The starting design was an antibody Fv modelled against a bacterial addiction module toxin of the HicA family, with loops from both VH and VL lying across the toxin's strands and an adjoining turn.

Target: MIGKLKNTPVRELIRALEQDGFQYTRRKGSQRVYRHHDGRRVVIHYHHAKDTLPPGTLQSFLQGTRWSEDDLKRLGLIT

Starting design: VH: EVQLVQSGAEVKKPGSSVKVSCKASGGNFSNAFISWVRQAPGQGLEWMGGIFPEDGITNYAQKFQGRVTITADESTSTAYMELSSLRSEDTAVYYCARYEVDPSDKLVISWGQGTLVTVSS VL: NFMLTQPHSVSESPGKTVTISCTRSSGSIGSYSIYWYQQRPGSAPTTVIYRNSNRQSGVPDRFSGSIDSSSNSASLTISGLKTEDEADYYCQSLDSSVKELVFGGGTKLTVL

Predicted starting complex, target first:
């Protein structure tokens, strides 16, 4: 799962968040908070939209999203 | 474990306003989403709007834009919904709902007991 | 904006299986997750299913949720019907384009 996304740019992760209904709600420096009406909360940390997330950071991001493999396919992040 | 207790029933005249409270216990109020849903007699559930308490960000259904104001007080773990310019068709039971991720990482959706608002002349 | 259409009522005998449909009017049912709520007469709603198929804690496993892309609908299936299942059932989705929660019209389940 995580290995399939290691080279995914942050702009694609943000697009997927918004597609899944997450809303940008807050910024702390380079940290951005996204919240969903179902109570999910994700923090994404980046300087440039083309950046990728380090493996540990990517894992924390994916845990916050609660995305399954089916979700990742639906959101166009994997095939 | 999460409980939502709403304020008591109200009888209002057309043209007035009503403010319903929803006090949460348990969980993390600040990180939740608090939603307001109403149900007219014999009708279905109708979403009005909601708030992310920590951020103060609100979303309102188009139908209620301009008449509804939703606020939250983190210090008391209480959300409020105020509906202005009341009409007889606003007679309904008003529910708050709390959407959150519990300590076991599962999504949990809790509902308040409802508040009857009757608008009559 | 889209609508979620549910049958007005369904009925079935105790011990049998019933399916309540929730059809999306425009766009794909798979675009946003579906939630299901139960409301017994005179009571507040309670949550049955979140995110298409996940049961909320305390919900019996005879309740299940599914998505059918070919009919553009979601379904709540209740097997082993009990008289206590007699209630109104609502589906709900998010329309993120306008940041609104959308409820279906509700289905009255009668257990005869």
């Amino acid at each position: 799962m995580i290995g399939k996304l290691k080279n995914t740019p942050v702009r694609e992760l943000i697009r997927a968040l918004e597609q899944d209904g997450f809303q940008y709600t807050r910024r702390k420096g380079s940290q951005r908070v996204y919240r969903h009406h179902d109570g999910r909360r994700v923090v994404i940390h980046y300087h440039h939209a083309k950046d990728t997330l380090p493996p540990g950071t990517l894992q924390s991001f994916l845990q916050g999203t609660r995305w399954s493999e089916d979700d990742l396919k639906r959101l166009g992040l994997i095939t | 474990e999460v409980q939502l207790v709403q304020s008591g029933a109200e009888v209002k005249k057309p043209g007035s306003s009503v403010k319903v409270s929803c006090k949460a216990s348990g969980g993390n109020f600040s990180n939740a989403f608090i939603s307001w849903v109403r149900q007219a007699p014999g009708q279905g559930l109708e979403w009005m709007g909601g708030i992310f308490p920590e951020d103060g960000i609100t979303n309102y259904a188009q139908k209620f834009q301009g008449r509804v104001t939703i606020t939250a007080d983190e210090s008391t773990s209480t959300a409020y919904m105020e509906l202005s310019s009341l009409r007889s068709e606003d007679t309904a039971v008003y529910y708050c709902a709390r959407y959150e991720v519990d300590p076991s990482d599962k999504l949990v959706i809790s509902w308040g007991q409802g508040t009857l608002v009757t608008v009559s002349s | 904006n889209f609508m979620l259409t549910q049958p007005h009522s369904v009925s079935e005998s105790p011990g049998k299986t019933v399916t309540i449909s929730c059809t999306r009017s425009s766009g794909s049912i798979g675009s946003y997750s579906i939630y299901w709520y139960q409301q017994r007469p005179g009571s507040a709603p309670t949550t049955v299913i979140y995110r298409n198929s996940n049961r909320q804690s305390g919900v019996p496993d005879r309740f299940s949720g599914s998505i059918d892309s070919s009919s553009n609908s979601a379904s709540l299936t209740i097997s082993g019907l009990k008289t206590e299942d007699e209630a109104d059932y609502y589906c709900q989705s998010l329309d993120s384009s306008v940041k609104e929660l959308v409820f279906g019209g509700g289905t009255k389940l009668t257990v005869l």

All structures and binding effects here were computed, and only experiment could confirm them. Numbering runs sequentially along each chain; antibody residues carry VH or VL, and unprefixed residues belong to the target.

At the centre, the target's H37 was surrounded by VH F33, VH F52, VH Y99, VL L94 and VL L101, while its neighbour D38 took a hydrogen bond from VL Y35. On one flank, VH E54 and VH D55 formed salt bridges with the strand residues R26 and R35. On the other, VH V101 lay against R40, VH D105 paired with R66, and VL R51 reached the R66 backbone and the helical residue D71. This was the initial baseline.

The first design carried Y to D at position 99 and L to D at position 107, both in VH CDR3, and the modelled interface deteriorated. The tyrosine had rested against H37 and D38, and the leucine against D38 and R40. VH D99 kept only D38, and VH D107 had no lasting partner. Lost packing and negative charge near D38 probably both hurt, though the edits were not separated.

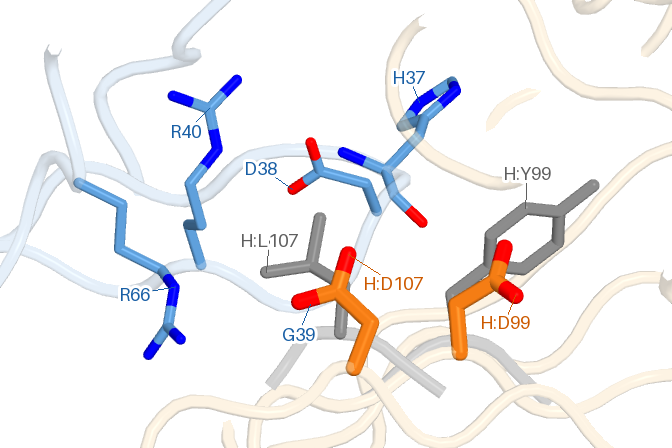
Y to D at position 99 and L to D at position 107 of VH, with old side chains gray, new ones orange, and target H37, D38 and R40 blue. Dashes in these pictures mark polar contacts in a single prediction; the text goes by what most predictions agree on, which may be fewer bonds.

With D to E at position 55, in VH CDR2, the modelled interface improved, making this the baseline. The glutamate gave up the aspartate's hydrogen bond to T25 and salt bridge to R26 but still paired with R35. Nearby, VH E54 traded R35 for R41, and VH N31 gained a backbone hydrogen bond to R35. The extra length may have let these loops settle more comfortably among the arginines.

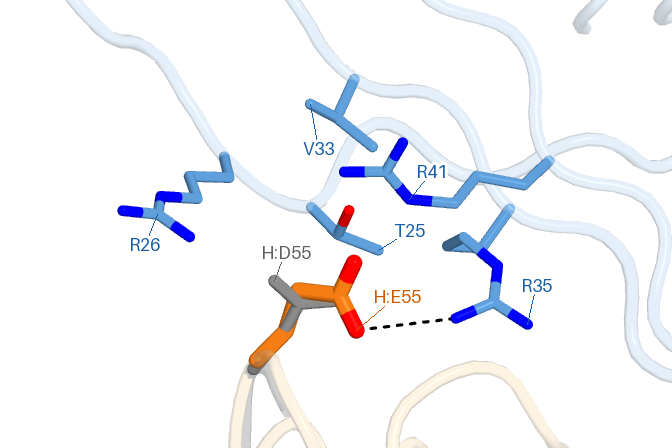
D to E at position 55 of VH, with target T25, R26, R35 and R41.

Combining N to Y at position 31 of VH with G to P at position 30 of VL left the score about level. The tyrosine preserved the backbone bond to R35 and leaned on R41, while the proline turned a glancing contact with R74 into a backbone hydrogen bond. These additions brought no net benefit and were not kept.

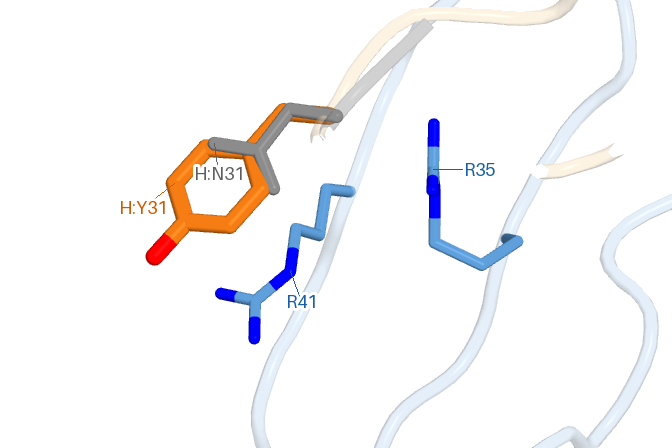
N to Y at position 31 of VH, beside target R35 and R41.

L to V at position 107 of VH, together with K to R at position 99 of VL, made no appreciable difference. Valine met D38 as leucine had. Arginine stayed against Q23 and added hydrogen bonds to it and the G21 backbone, perhaps only replacing bonds to water.

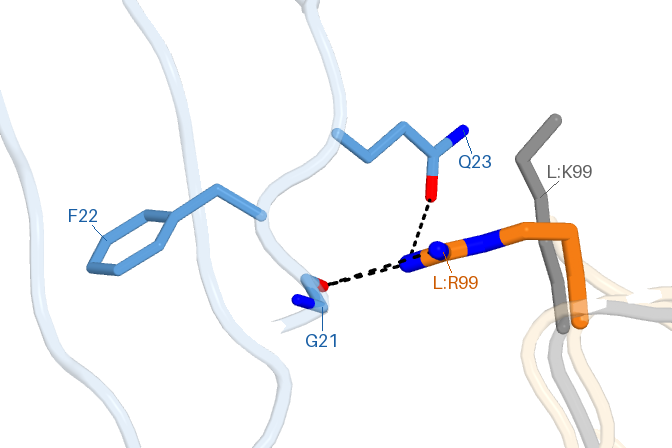
K to R at position 99 of VL, near target G21 and Q23.

After E to W at position 54 of VH, the modelled interface held steady. Salt bridges to R26 and R41 gave way to tryptophan lying against R26. Aromatic rings pair well with arginine, which may have offset the lost charge.

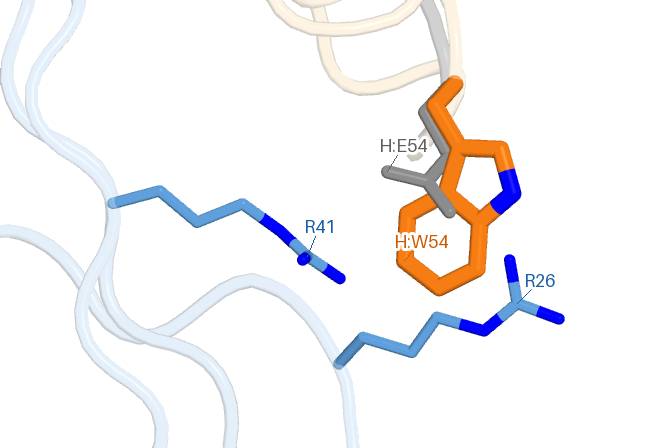
E to W at position 54 of VH, with target R26 and R41.

The design with F to I at position 52 of VH and R to K at position 51 of VL was far inferior by the score. Phenylalanine had spanned R35, H36 and H37, whereas isoleucine reached only R35, and VH E55 lost its hold on that arginine. The lysine preserved the links to the R66 backbone and D71. That made the missing ring the likelier cause, although neither edit was tested alone.

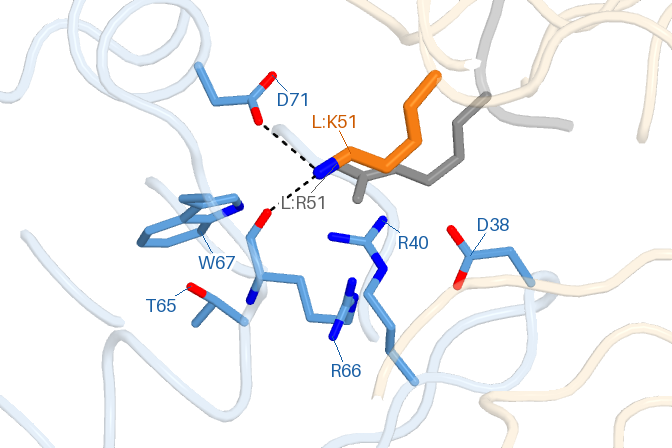
R to K at position 51 of VL, among target R40, R66 and D71.

A to Y at position 32, in VH CDR1, caused the modelled interface to deteriorate. Alanine had only grazed R35, and tyrosine found no stable contact, while the salt bridges from VH E54 to R41 and VL R51 to D71 disappeared. The bulky ring may have shifted how the antibody sat.

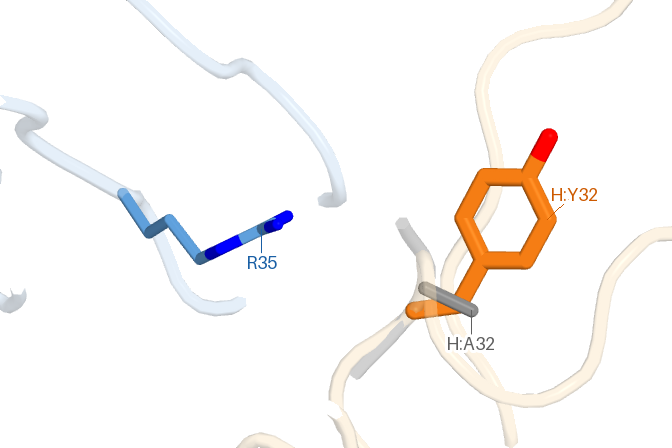
A to Y at position 32 of VH, with target R35.

Next came N to R at position 31 and V to Y at position 101, both in VH, a design that was superior by the score and became the baseline. The arginine retained the backbone bond to R35 and lay along R41 despite their like charges. Where valine had met only R40, tyrosine covered R66 too. A broad ring plausibly suited those arginines, but the gain belonged to the pair of edits.

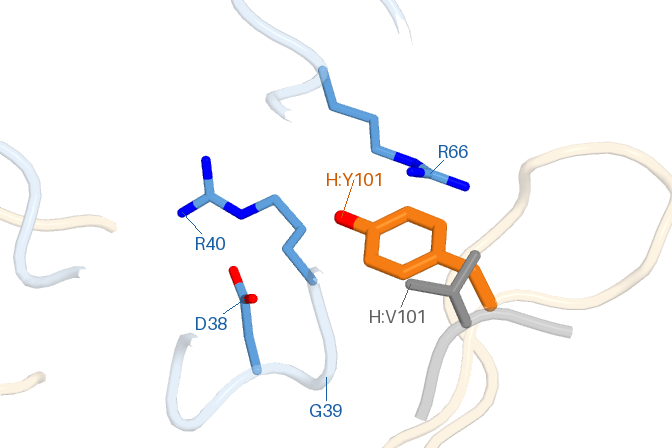
V to Y at position 101 of VH, beside target R40 and R66.

The score hardly moved with Y to R at position 32 of VL. The hydrogen bond to the Q19 backbone survived, but contact with D20 was lost and the new charge came near R74. Attraction to D20 and repulsion from R74 may have roughly cancelled.

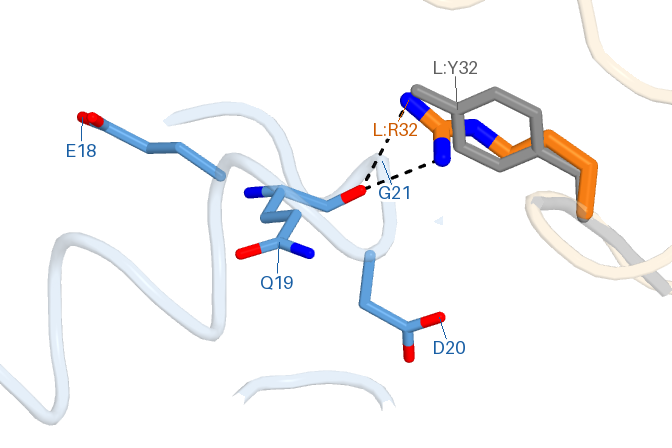
Y to R at position 32 of VL, near target Q19 and D20.

A to S at position 32 of VH was neutral. Serine brushed R35 just as alanine had, consistent with this position accommodating a small side chain more readily than a large one.

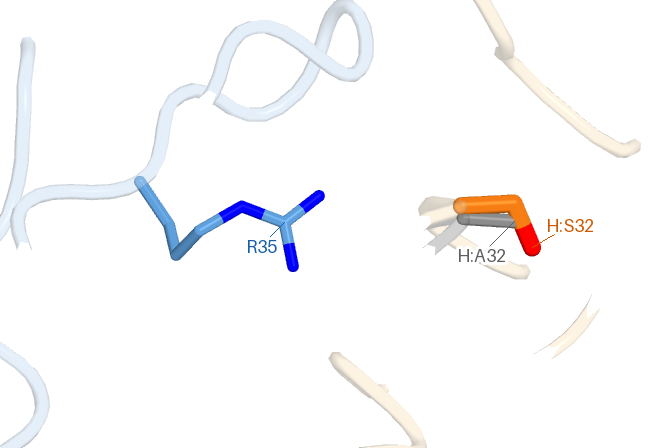
A to S at position 32 of VH, beside target R35.

Pairing F to T at position 33 of VH with L to S at position 94 of VL gave a design comparable to the baseline. Threonine still touched H37 and added hydrogen bonds to R35 and the H36 backbone, while serine lost the leucine's contacts with G21 and H37. Polar gains may have balanced lost packing.

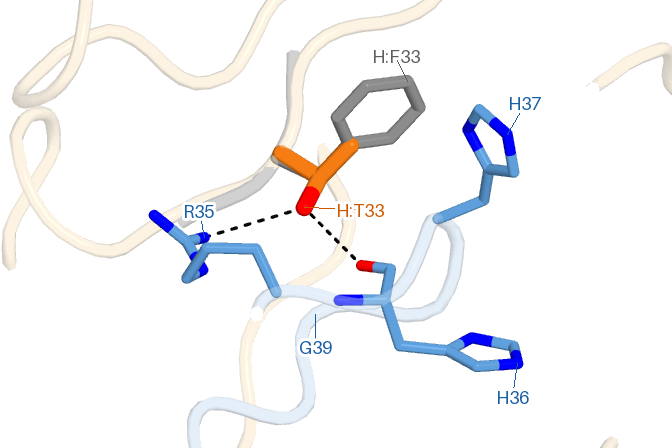
F to T at position 33 of VH, with target R35, H36 and H37.

Y to E at position 101 of VH proved inferior by the score. Glutamate stayed against R40 and replaced the ring's packing against R66 with a salt bridge, but VL R51 let go of the R66 backbone and D71. This basic patch appeared to favor an aromatic surface over another acid, possibly because VH D105 already supplied a countercharge.

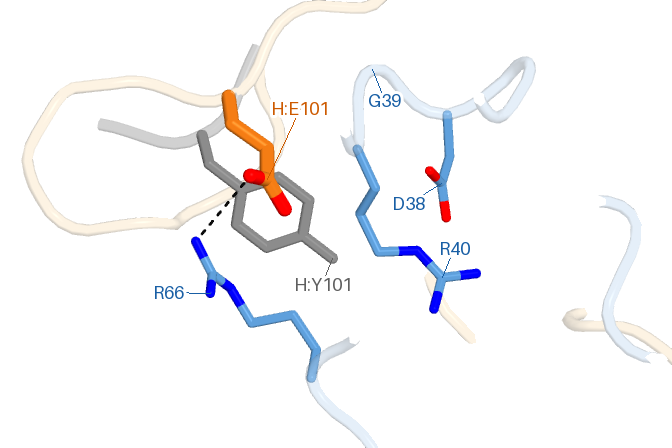
Y to E at position 101 of VH, near target R40 and R66.

With I to V at position 57 of VH and Y to H at position 32 of VL, the modelled interface improved, and both edits entered the baseline. Valine remained against T25, and histidine remained against D20 without the tyrosine's hydrogen bond to the Q19 backbone. The contacts did not explain the gain or show which edit supplied it.

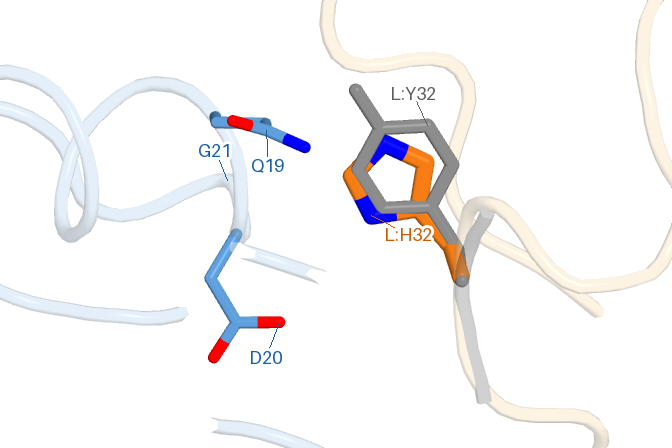
Y to H at position 32 of VL, with target Q19, D20 and G21.

F to S at position 33 of VH plus K to S at position 99 of VL scored much like the new baseline. The phenylalanine's packing against H37 became a hydrogen bond to its backbone, and the VL serine bonded to Q23 and H37 where lysine had simply rested against Q23. VH W47 and VH N59 also closed against H37, perhaps compensating for the ring.

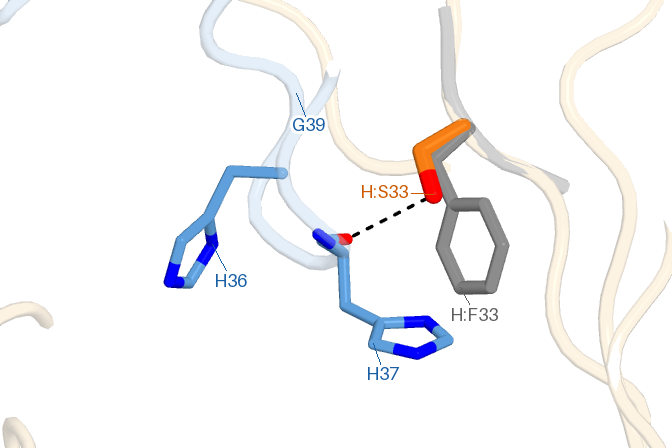
F to S at position 33 of VH, beside target H36 and H37.

The modelled interface was no better or worse for K to N at position 99 of VL. Contact moved from Q23 to H37 and included a backbone hydrogen bond, while VH N59 picked up Q23, apparently an even exchange.

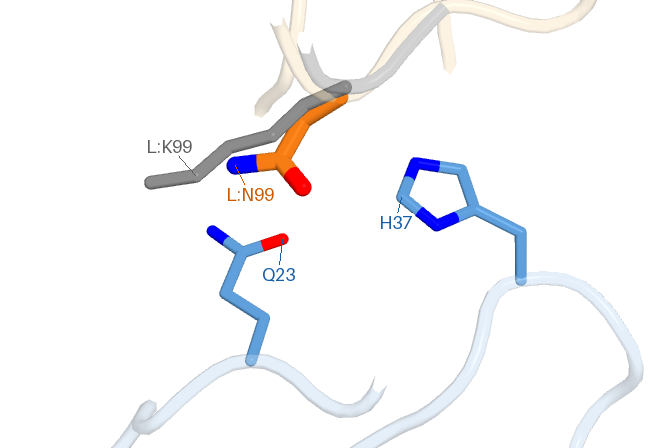
K to N at position 99 of VL, with target Q23 and H37.

Y to F at position 99 of VH left the score essentially unchanged. Either ring lay against D38, suggesting that the hydroxyl contributed little.

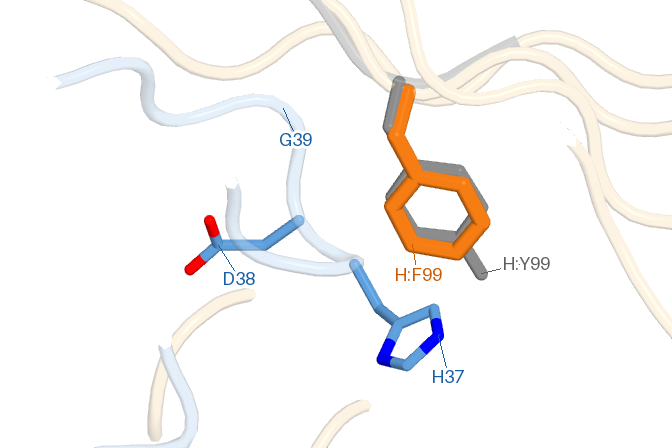
Y to F at position 99 of VH, near target H37 and D38.

When A to P at position 32 was combined with N to F at position 59, both in VH, the modelled interface deteriorated. Proline, like alanine, scarcely reached R35. Phenylalanine replaced the asparagine's hydrogen bond to H37 with packing against Q23 and H37. Either that lost bond or a proline-constrained loop could have been responsible.

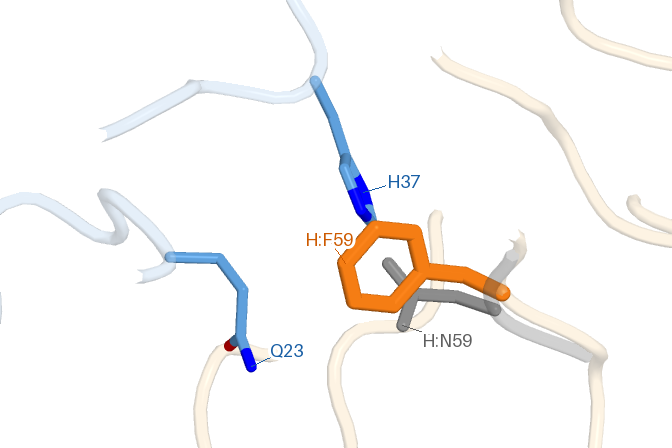
N to F at position 59 of VH, beside target Q23 and H37.

S to G at position 30 of VH with K to L at position 99 of VL came out about even, and the baseline stood. Glycine stayed at the fringe of R35, as serine had, and leucine took over the lysine's contact with Q23, which seemed not to need a charge.

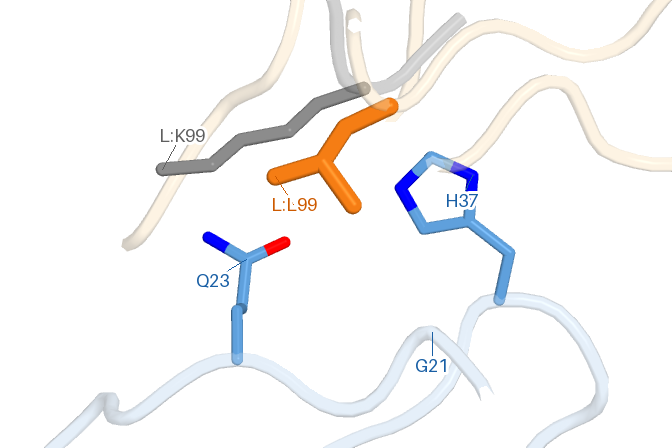
K to L at position 99 of VL, with target G21, Q23 and H37.

The best design overall thus carried VH R31, VH E55, VH V57, VH Y101 and VL H32. It was far superior to the start by the score, and its interface was predicted with confidence.

Final design: VH: EVQLVQSGAEVKKPGSSVKVSCKASGGNFSRAFISWVRQAPGQGLEWMGGIFPEEGVTNYAQKFQGRVTITADESTSTAYMELSSLRSEDTAVYYCARYEYDPSDKLVISWGQGTLVTVSS VL: NFMLTQPHSVSESPGKTVTISCTRSSGSIGSHSIYWYQQRPGSAPTTVIYRNSNRQSGVPDRFSGSIDSSSNSASLTISGLKTEDEADYYCQSLDSSVKELVFGGGTKLTVL

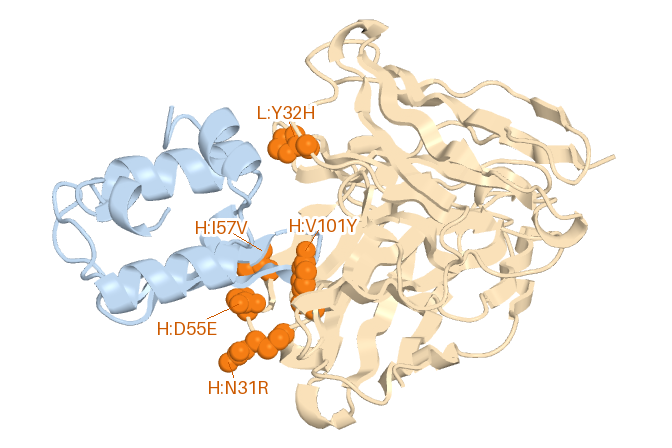
The final complex, with the target pale blue, the antibody pale orange, and side chains differing from the start as orange spheres.

Taken together, the predictions favored a binder that enclosed the H37 and D38 turn and engaged the arginines on either side. At the centre, that meant aromatic rings at VH 52 and VH 99, with hydrogen-bonding side chains at VH 59 and VL 35, although the evidence came from paired edits and VL 35 was never varied. Facing R35, glutamate was preferred to aspartate at VH 55. Across R40 and R66, tyrosine was preferred to glutamate at VH 101, alongside an acid at VH 105 and a base at VL 51. Arginine at VH 31, valine at VH 57 and histidine at VL 32 were each favored as part of a pair, while VH 33, VH 54 and VL 99 tolerated quite different chemistry.

The predictions argued against bulk at VH 32 and against extra acids in VH CDR3, however basic the opposing surface looked. Less certainly, they disfavored removing the ring at VH 52 or the polar side chain at VH 59, and additional hydrogen bonds alone did not reliably improve predicted binding.